# Single replacements in a minibinder against an Amblyomma americanum transposase domain-containing protein

Target sequence (possibly one domain of the protein): MNTLEQHSRALNLEIHGVQSCPGENLLSKVNEVAEKIKLPAVTQQEVNDLHRLPAKGSKIPIILVRFANKGTRDEWLRNRNELRADEKCCIYLNENLTKRNRQLLQRAKTWADDHGFRFAWYRHGRIYVRKESGETAYLIKDECDLDKIVT

Starting minibinder, 74 residues: NHHESENGLSFEEQVRLIANVIRAAIEQFRSEGGSSPESIRKVIRENFDFMSDYLGVMPSERDEAWEKVLRRLQ

Computed backbone of the complex, before any changes:
Amino acid sequence: MNTLEQHSRALNLEIHGVQSCPGENLLSKVNEVAEKIKLPAVTQQEVNDLHRLPAKGSKIPIILVRFANKGTRDEWLRNRNELRADEKCCIYLNENLTKRNRQLLQRAKTWADDHGFRFAWYRHGRIYVRKESGETAYLIKDECDLDKIVT
Amino acid sequence: NHHESENGLSFEEQVRLIANVIRAAIEQFRSEGGSSPESIRKVIRENFDFMSDYLGVMPSERDEAWEKVLRRLQ
């Protein structure tokens, strides 16, 4: 069930753009990112799981972090734009969406582009589209919800 | 003009980030012994496609993003 699966990932964070190397120490790499986003280093006790996700081809494999505390995970997401202060930085942070939710979000973004909607985004387990700033956001639970929007 | 998403990145910030990631991916590929121009072009295309999907670069903006990324990689 996708909703239950997505909820189980609420403590997870994806760290992208950190080059891999043989024998790497992932906690050390996570803490280099912590410094860049102006947060305290995390200890081993604050991380319940830490590993690379498999990557196809030449892509840099994602570091998946499962925090012990949702507040900490949320603080990392809130501070992620600190990474943009360095114009040369290749690191970015994202929520760990299920495959279904990633696909639905991509479909919603394509739909929005096709229909002149300026916004399509994910927040707190829900996907939304909105035509213009200040207008009504539409909740998208599946592709059928997109078909129901009168454009 | 979808740069007001949850990520908060403007189009130009997305282009810059993609170029930086591609540069890092090329460096990693070369450190593993990769060198042919054809292989490097494949690294660029694969990472561009992946990053565009992840950052939410709209399909209508992808040709412009691609051109700008390539210019930054020179």

In the starting model, the binder's first helix lay against target Arg84, Glu87 to Cys90 and Tyr92, and reached target Gln19 and Ser20. Its second helix met the target loop at Ser58 and Lys59, along with target His16, Tyr92 and Arg102. The binder's N-terminal loop touched target Arg80 and Phe119, and the start of its third helix met target Asp113.

All structures were computed, and changes in binding were judged from the predicted interface rather than by experiment. Each mutant carried one replacement, made in the running best and compared with it.

## 1. Phe50 to Tyr

Binder Phe50, in the second helix, rested against target His16 and Lys59. Tyr made a better predicted binder, which became the running best. The new ring kept only the Lys59 contact, while binder Glu6, Asn7 and Val21 gained contacts with target Trp121, Asn81 and Tyr92, respectively. Other contacts were lost, so the gain may have reflected a resettling of the interface more than the added hydroxyl itself.

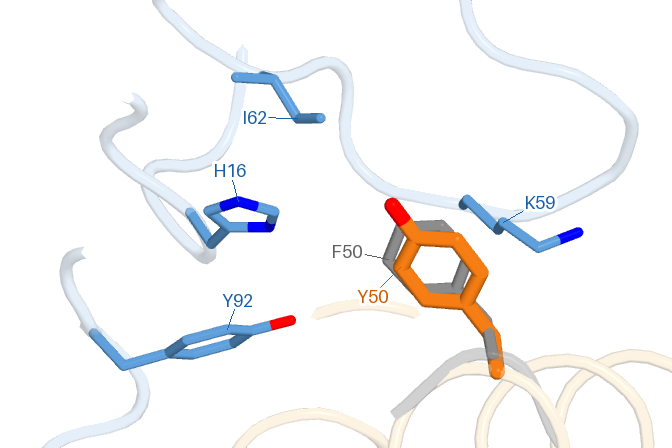
Phe50 to Tyr, with the old side chain in gray, the new one in orange, and target His16, Lys59, Ile62 and Tyr92 in blue. The close-ups each come from a single predicted structure, whose polar contacts are dashed; a bond that most other predictions lack is treated as absent in the text.

## 2. Glu6 to Ala

In the binder's N-terminal loop, Glu6 formed a salt bridge with target Lys109 and lay against target Trp121. The Ala mutant was a comparable predicted binder and was not kept. Ala still touched Trp121 but could not pair with the lysine, suggesting that the salt bridge contributed little.

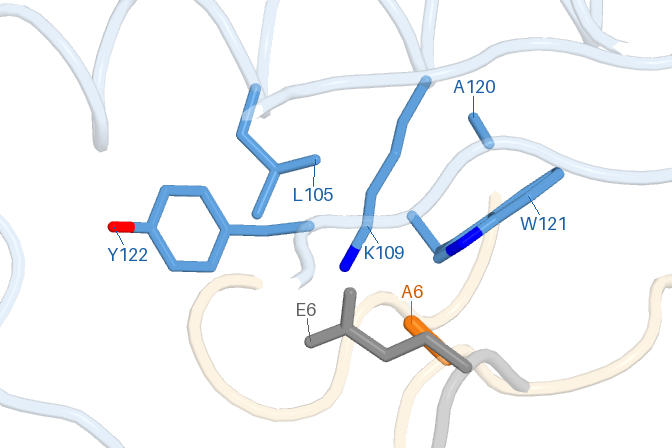
Glu6 to Ala, beside target Lys109, Trp121 and Tyr122.

## 3. Asn47 to Gln

Binder Asn47, in the second helix, hydrogen-bonded to target Ser58. Lengthening it to Gln gave a poorer predicted binder. Gln bonded to the Ser58 backbone and touched target Lys59, while binder Glu6 lost target Trp121 and binder Tyr54 lost target Asn94. Although other contacts formed, the extra methylene may have shifted the binder unfavorably.

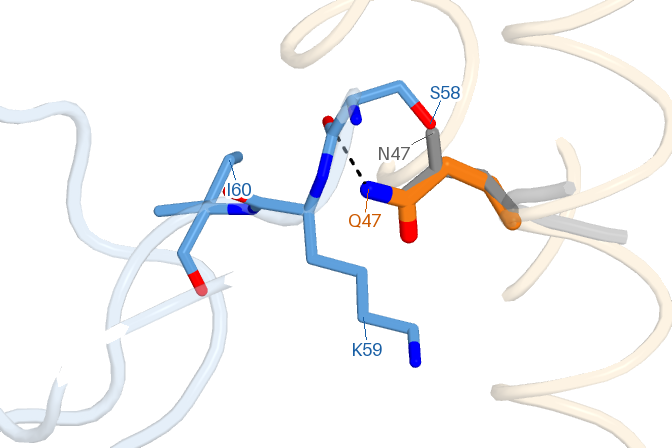
Asn47 to Gln, with target Ser58, Lys59 and Ile60.

## 4. His3 to Asp

Near the binder's N terminus, His3 touched target Arg118. With Asp there, the design was neither a better nor a poorer predicted binder, and His was retained. Asp formed a salt bridge with target Arg130 instead. A probably flexible chain end may have traded one partner for another at little net benefit.

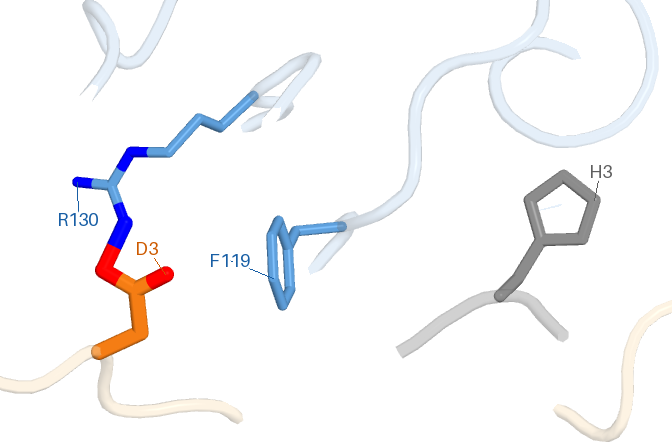
His3 to Asp near target Phe119 and Arg130, with the old binder superposed on the new pose.

## 5. Leu9 to Pro

Binder Leu9, in the loop before the first helix, leaned on target Arg84. The Pro mutant proved a similar predicted binder and was set aside. Pro made no consistent target contact, which implied that the leucine's packing was dispensable.

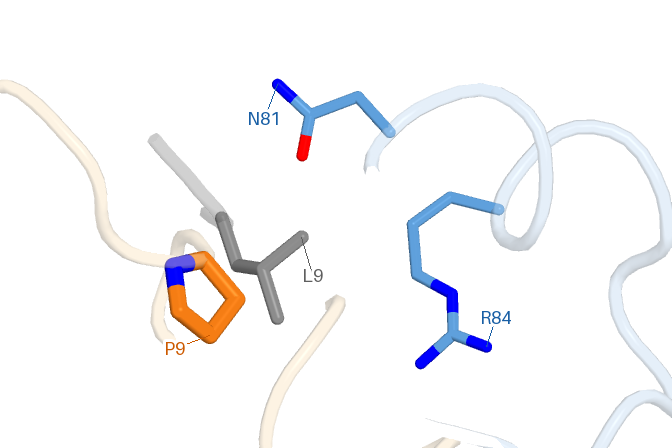
Leu9 to Pro, with target Asn81 and Arg84.

## 6. Glu46 to Met

Glu46, in the binder's second helix, hydrogen-bonded to target Ser58. Replacing it with Met produced a poorer predicted binder. Met lay against target Gly57 instead, and binder Val21 lost target Tyr92. A long nonpolar side chain may have been ill suited to this polar target loop.

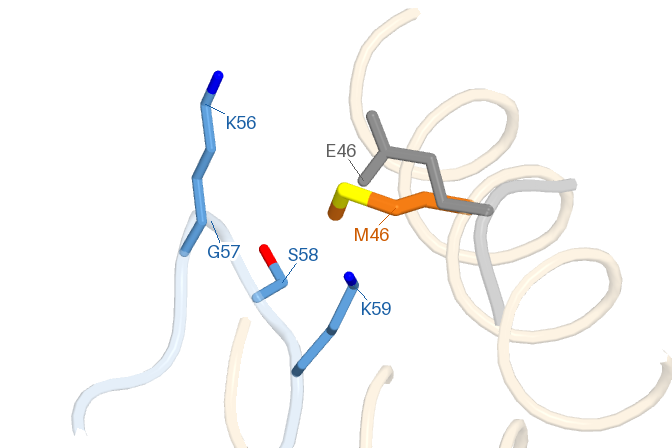
Glu46 to Met, alongside target Lys56, Gly57, Ser58 and Lys59.

## 7. Glu46 to His

Binder Glu46, with its hydrogen bond to target Ser58, was next replaced by His. This mutant was a far better predicted binder and became the running best.

His had no persistent target contact. Elsewhere, binder Tyr50, Leu55 and Pro59 gained packing against target His16, Tyr92 and Thr110, respectively, while the losses included the bond from binder Asn47 to Ser58. The second helix may have settled more favorably, but the contacts did not explain the size of the gain. Removing the charge and the Ser58 bond was evidently not enough, since Met had done both.

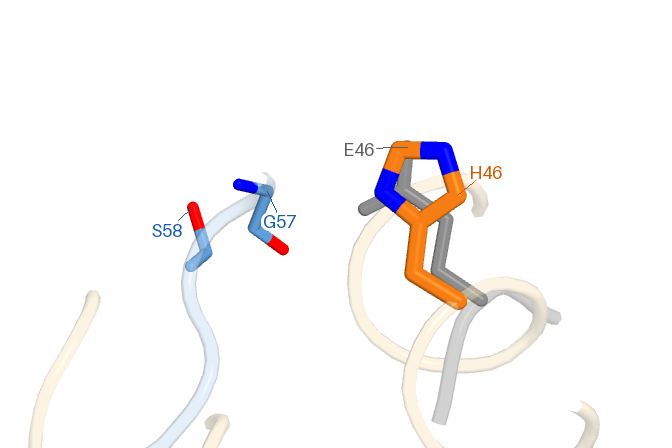
Glu46 to His, with target Gly57 and Ser58.

## 8. Pro59 to Arg

Pro59 began the binder's third helix and sat against target Thr110 and Asp113. A far poorer predicted binder resulted from Arg, which only grazed those residues. Proline suits the first turn of a helix, and its rigidity may have held this corner in place. Arg also brought positive charge near target Lys109, a possible further cost.

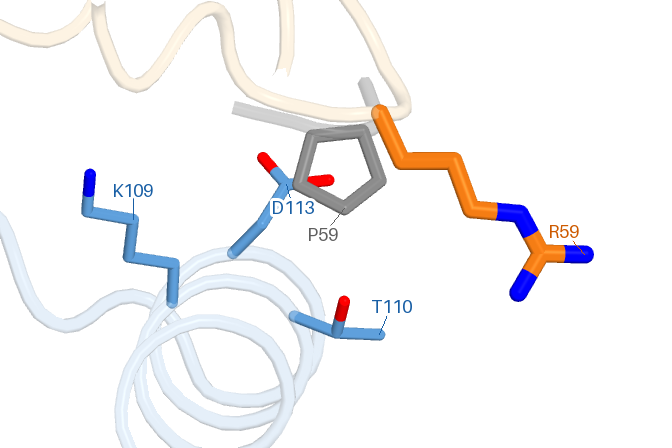
Pro59 to Arg, facing target Lys109, Thr110 and Asp113.

## 9. Leu17 to Tyr

Binder Leu17, in the first helix, nestled among target Arg84, Cys90 and Tyr92. The Tyr mutant was a much poorer predicted binder. Its ring touched target Cys89 and Cys90 but neither Arg84 nor Tyr92, and new polar links from binder Gly8 and Glu13 to Arg84 did not compensate. The ring was probably too bulky for the space that leucine filled.

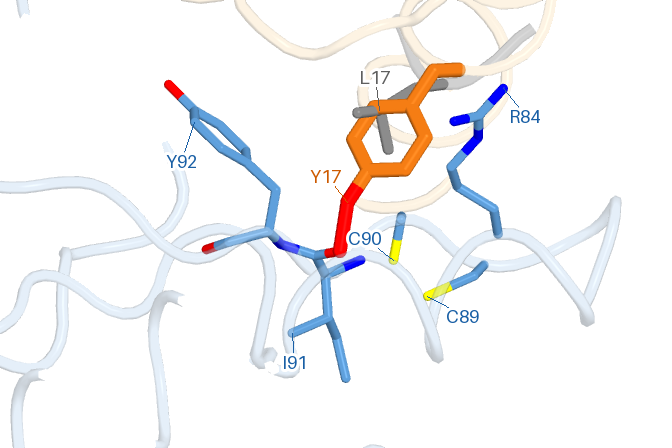
Leu17 to Tyr, among target Arg84, Cys89, Cys90 and Tyr92.

## 10. Met51 to Ala

Met51, in the binder's second helix, contacted target Tyr92. Shortening it to Ala yielded a better predicted binder, carried forward as the running best.

Ala scarcely reached Tyr92, but binder Val21 regained that ring, and binder Asn7 and the backbone of binder Tyr54 hydrogen-bonded to target Asn94. Tyr54 gave up its bond to target Arg102, and binder Pro59 its contact with target Asp113. Removing bulk plausibly let neighboring residues fit more closely against the target strand bearing Tyr92 and Asn94.

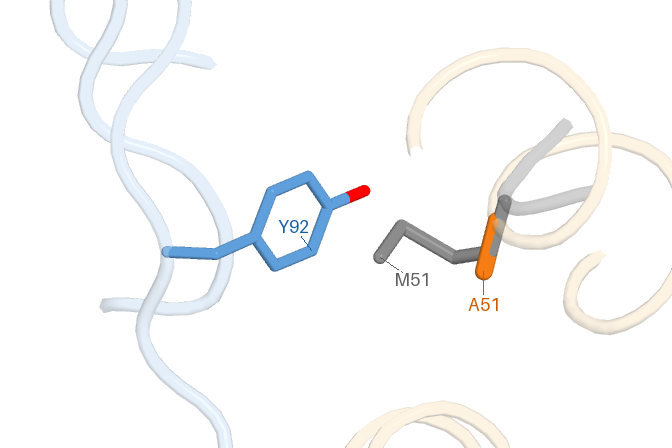
Met51 to Ala, next to target Tyr92.

## 11. Leu17 to Pro

Binder Leu17 still touched target Arg84, Cys90 and Tyr92 when it was changed to Pro. The result was a poorer predicted binder. Pro kept only Arg84, and binder Asn7 lost its bond to target Asn94. As with Tyr, lost nonpolar packing was a likely cause, and proline, lacking a backbone NH, may also have strained the helix.

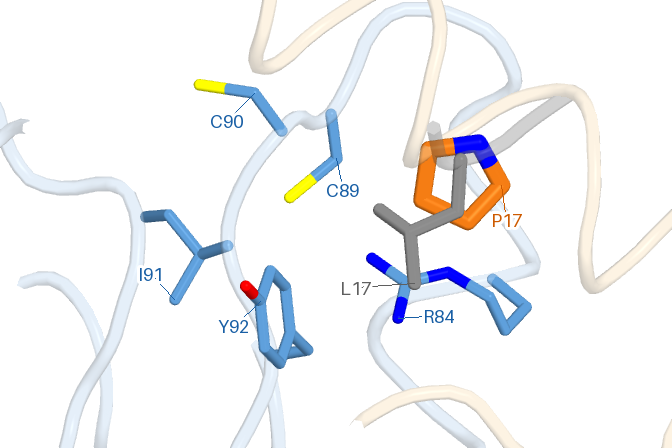
Leu17 to Pro, with target Arg84, Cys90 and Tyr92.

## 12. Asn47 to His

In the running best, binder Asn47 hydrogen-bonded to the backbone of target Ser58 and rested on target Lys59. His made the design a far poorer predicted binder. It lost both contacts and merely brushed target Ile60, while binder Ala24 and Glu27 parted from target Gln19. The ring probably could not fit where the small amide had, displacing the binder.

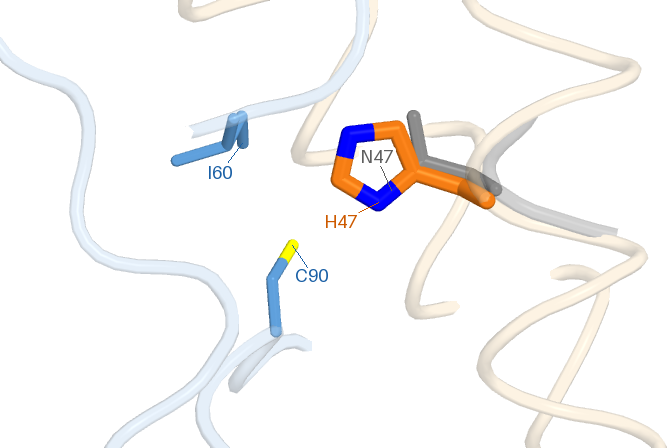
Asn47 to His near target Ile60 and Cys90, with the old binder superposed on the new pose.

## 13. Tyr50 to Phe

Binder Tyr50 by now hydrogen-bonded to target His16 and lay against target Lys59. Reverting to Phe gave an essentially equivalent predicted binder, and Tyr stayed. Phe packed against both residues without the hydrogen bond. The hydroxyl thus seemed unnecessary here, and its earlier advantage may have depended on the original residues at binder positions 46 and 51.

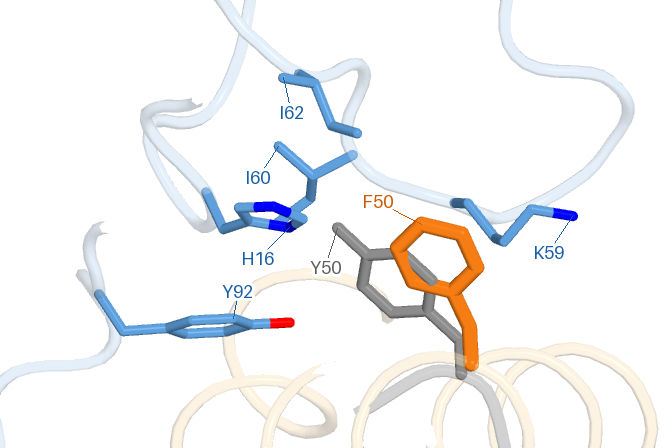
Tyr50 to Phe, with target His16, Lys59, Ile60, Ile62 and Tyr92.

## 14. Glu6 to Gln

Binder Glu6 paired with target Lys109, touched target Trp121 and Tyr122, and bonded through its backbone to target Arg80. As a predicted binder, the Gln mutant was about level with the running best, which stood. Gln preserved only the Arg80 and Tyr122 contacts. As with Ala, the negative charge appeared expendable.

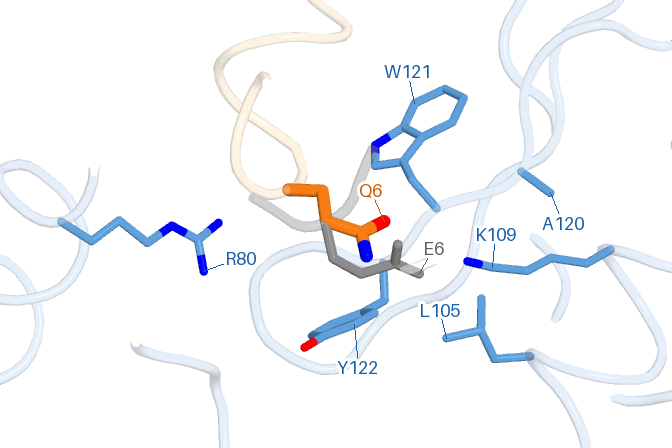
Glu6 to Gln, near target Arg80, Lys109, Trp121 and Tyr122.

## 15. Asn47 to Leu

Binder Asn47, which engaged the target's Ser58 backbone and Lys59, was exchanged for the similarly sized Leu. This was a poorer predicted binder. Leu touched Ser58 without hydrogen-bonding, and binder Glu27, Tyr50 and Asp53 lost their bonds to target Gln19, His16 and Gln106, respectively. Together with Gln and His, this suggested that the position needed a side chain both short and polar.

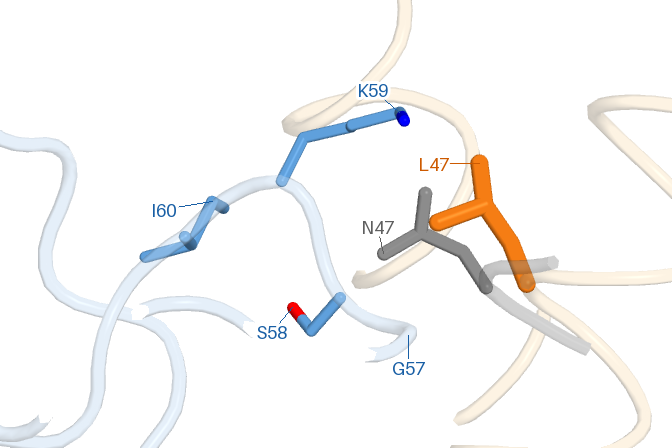
Asn47 to Leu, beside target Gly57, Ser58, Lys59 and Ile60.

## 16. Glu4 to Met

Glu4, in the binder's N-terminal loop, lay against target Phe119 and Trp121 and formed a salt bridge with target Arg130. Met left the design much the same as a predicted binder and was not adopted. It made only glancing contact with Phe119, again suggesting that individual side chains in this loop mattered little.

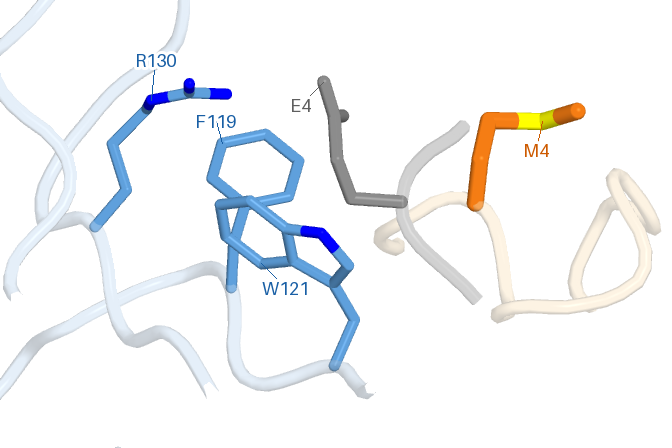
Glu4 to Met, with target Phe119, Trp121 and Arg130.

## 17. Val21 to Ile

Binder Val21, in the first helix, sat against target Cys90 and Tyr92. Enlarging it to Ile gave a poorer predicted binder. Ile kept both contacts, and the only loss was between binder Glu6 and target Tyr122. The contacts offered no clear explanation, though the added carbon may have crowded a snug site.

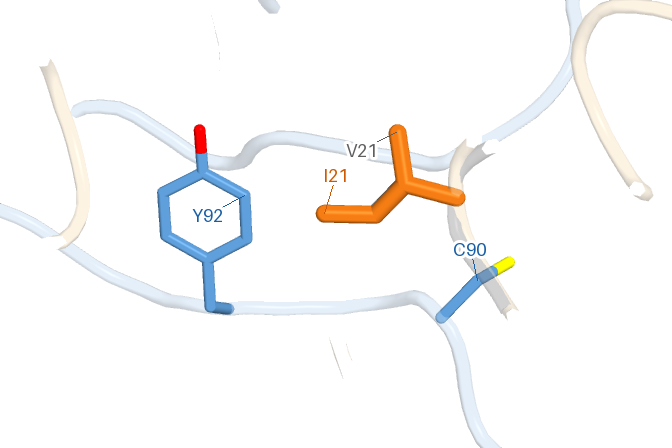
Val21 to Ile, against target Cys90 and Tyr92.

## The final design and the target's preferences

The overall best was mutant 10, which combined Glu46 to His, Phe50 to Tyr and Met51 to Ala. It was a far better predicted binder than the starting design, and its interface was modelled with confidence.

Final sequence: NHHESENGLSFEEQVRLIANVIRAAIEQFRSEGGSSPESIRKVIRHNFDYASDYLGVMPSERDEAWEKVLRRLQ

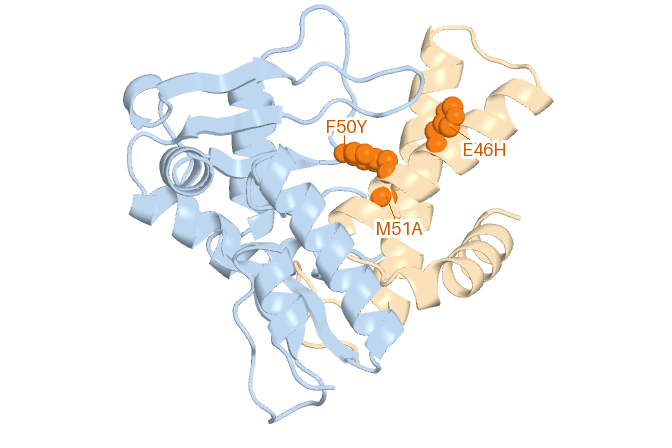
The final complex, with the target in pale blue, the binder in pale orange, and the replaced binder side chains His46, Tyr50 and Ala51 as orange spheres.

The predictions favored compact nonpolar side chains around target Cys90 and Tyr92: Leu at binder position 17, Val at 21 and Ala at 51. Near the target's Ser58 loop, they favored a short amide, Asn, at binder position 47 and, for unclear reasons, His at 46. Either Tyr or Phe ultimately served at binder position 50, against target His16 and Lys59, and Pro was preferred at 59. Binder Asn20, Gln28 and Ser60 made hydrogen bonds to the target, and binder Tyr54 packed against it, in both the starting and final models, but these positions were not tested.

The predictions disfavored Tyr or Pro at binder position 17, extra bulk at 21 or 51, Met at 46, larger or nonpolar residues at 47, and Arg at 59. They were largely indifferent to the replacements tried at binder positions 3, 4, 6 and 9, even when a salt bridge was made or broken.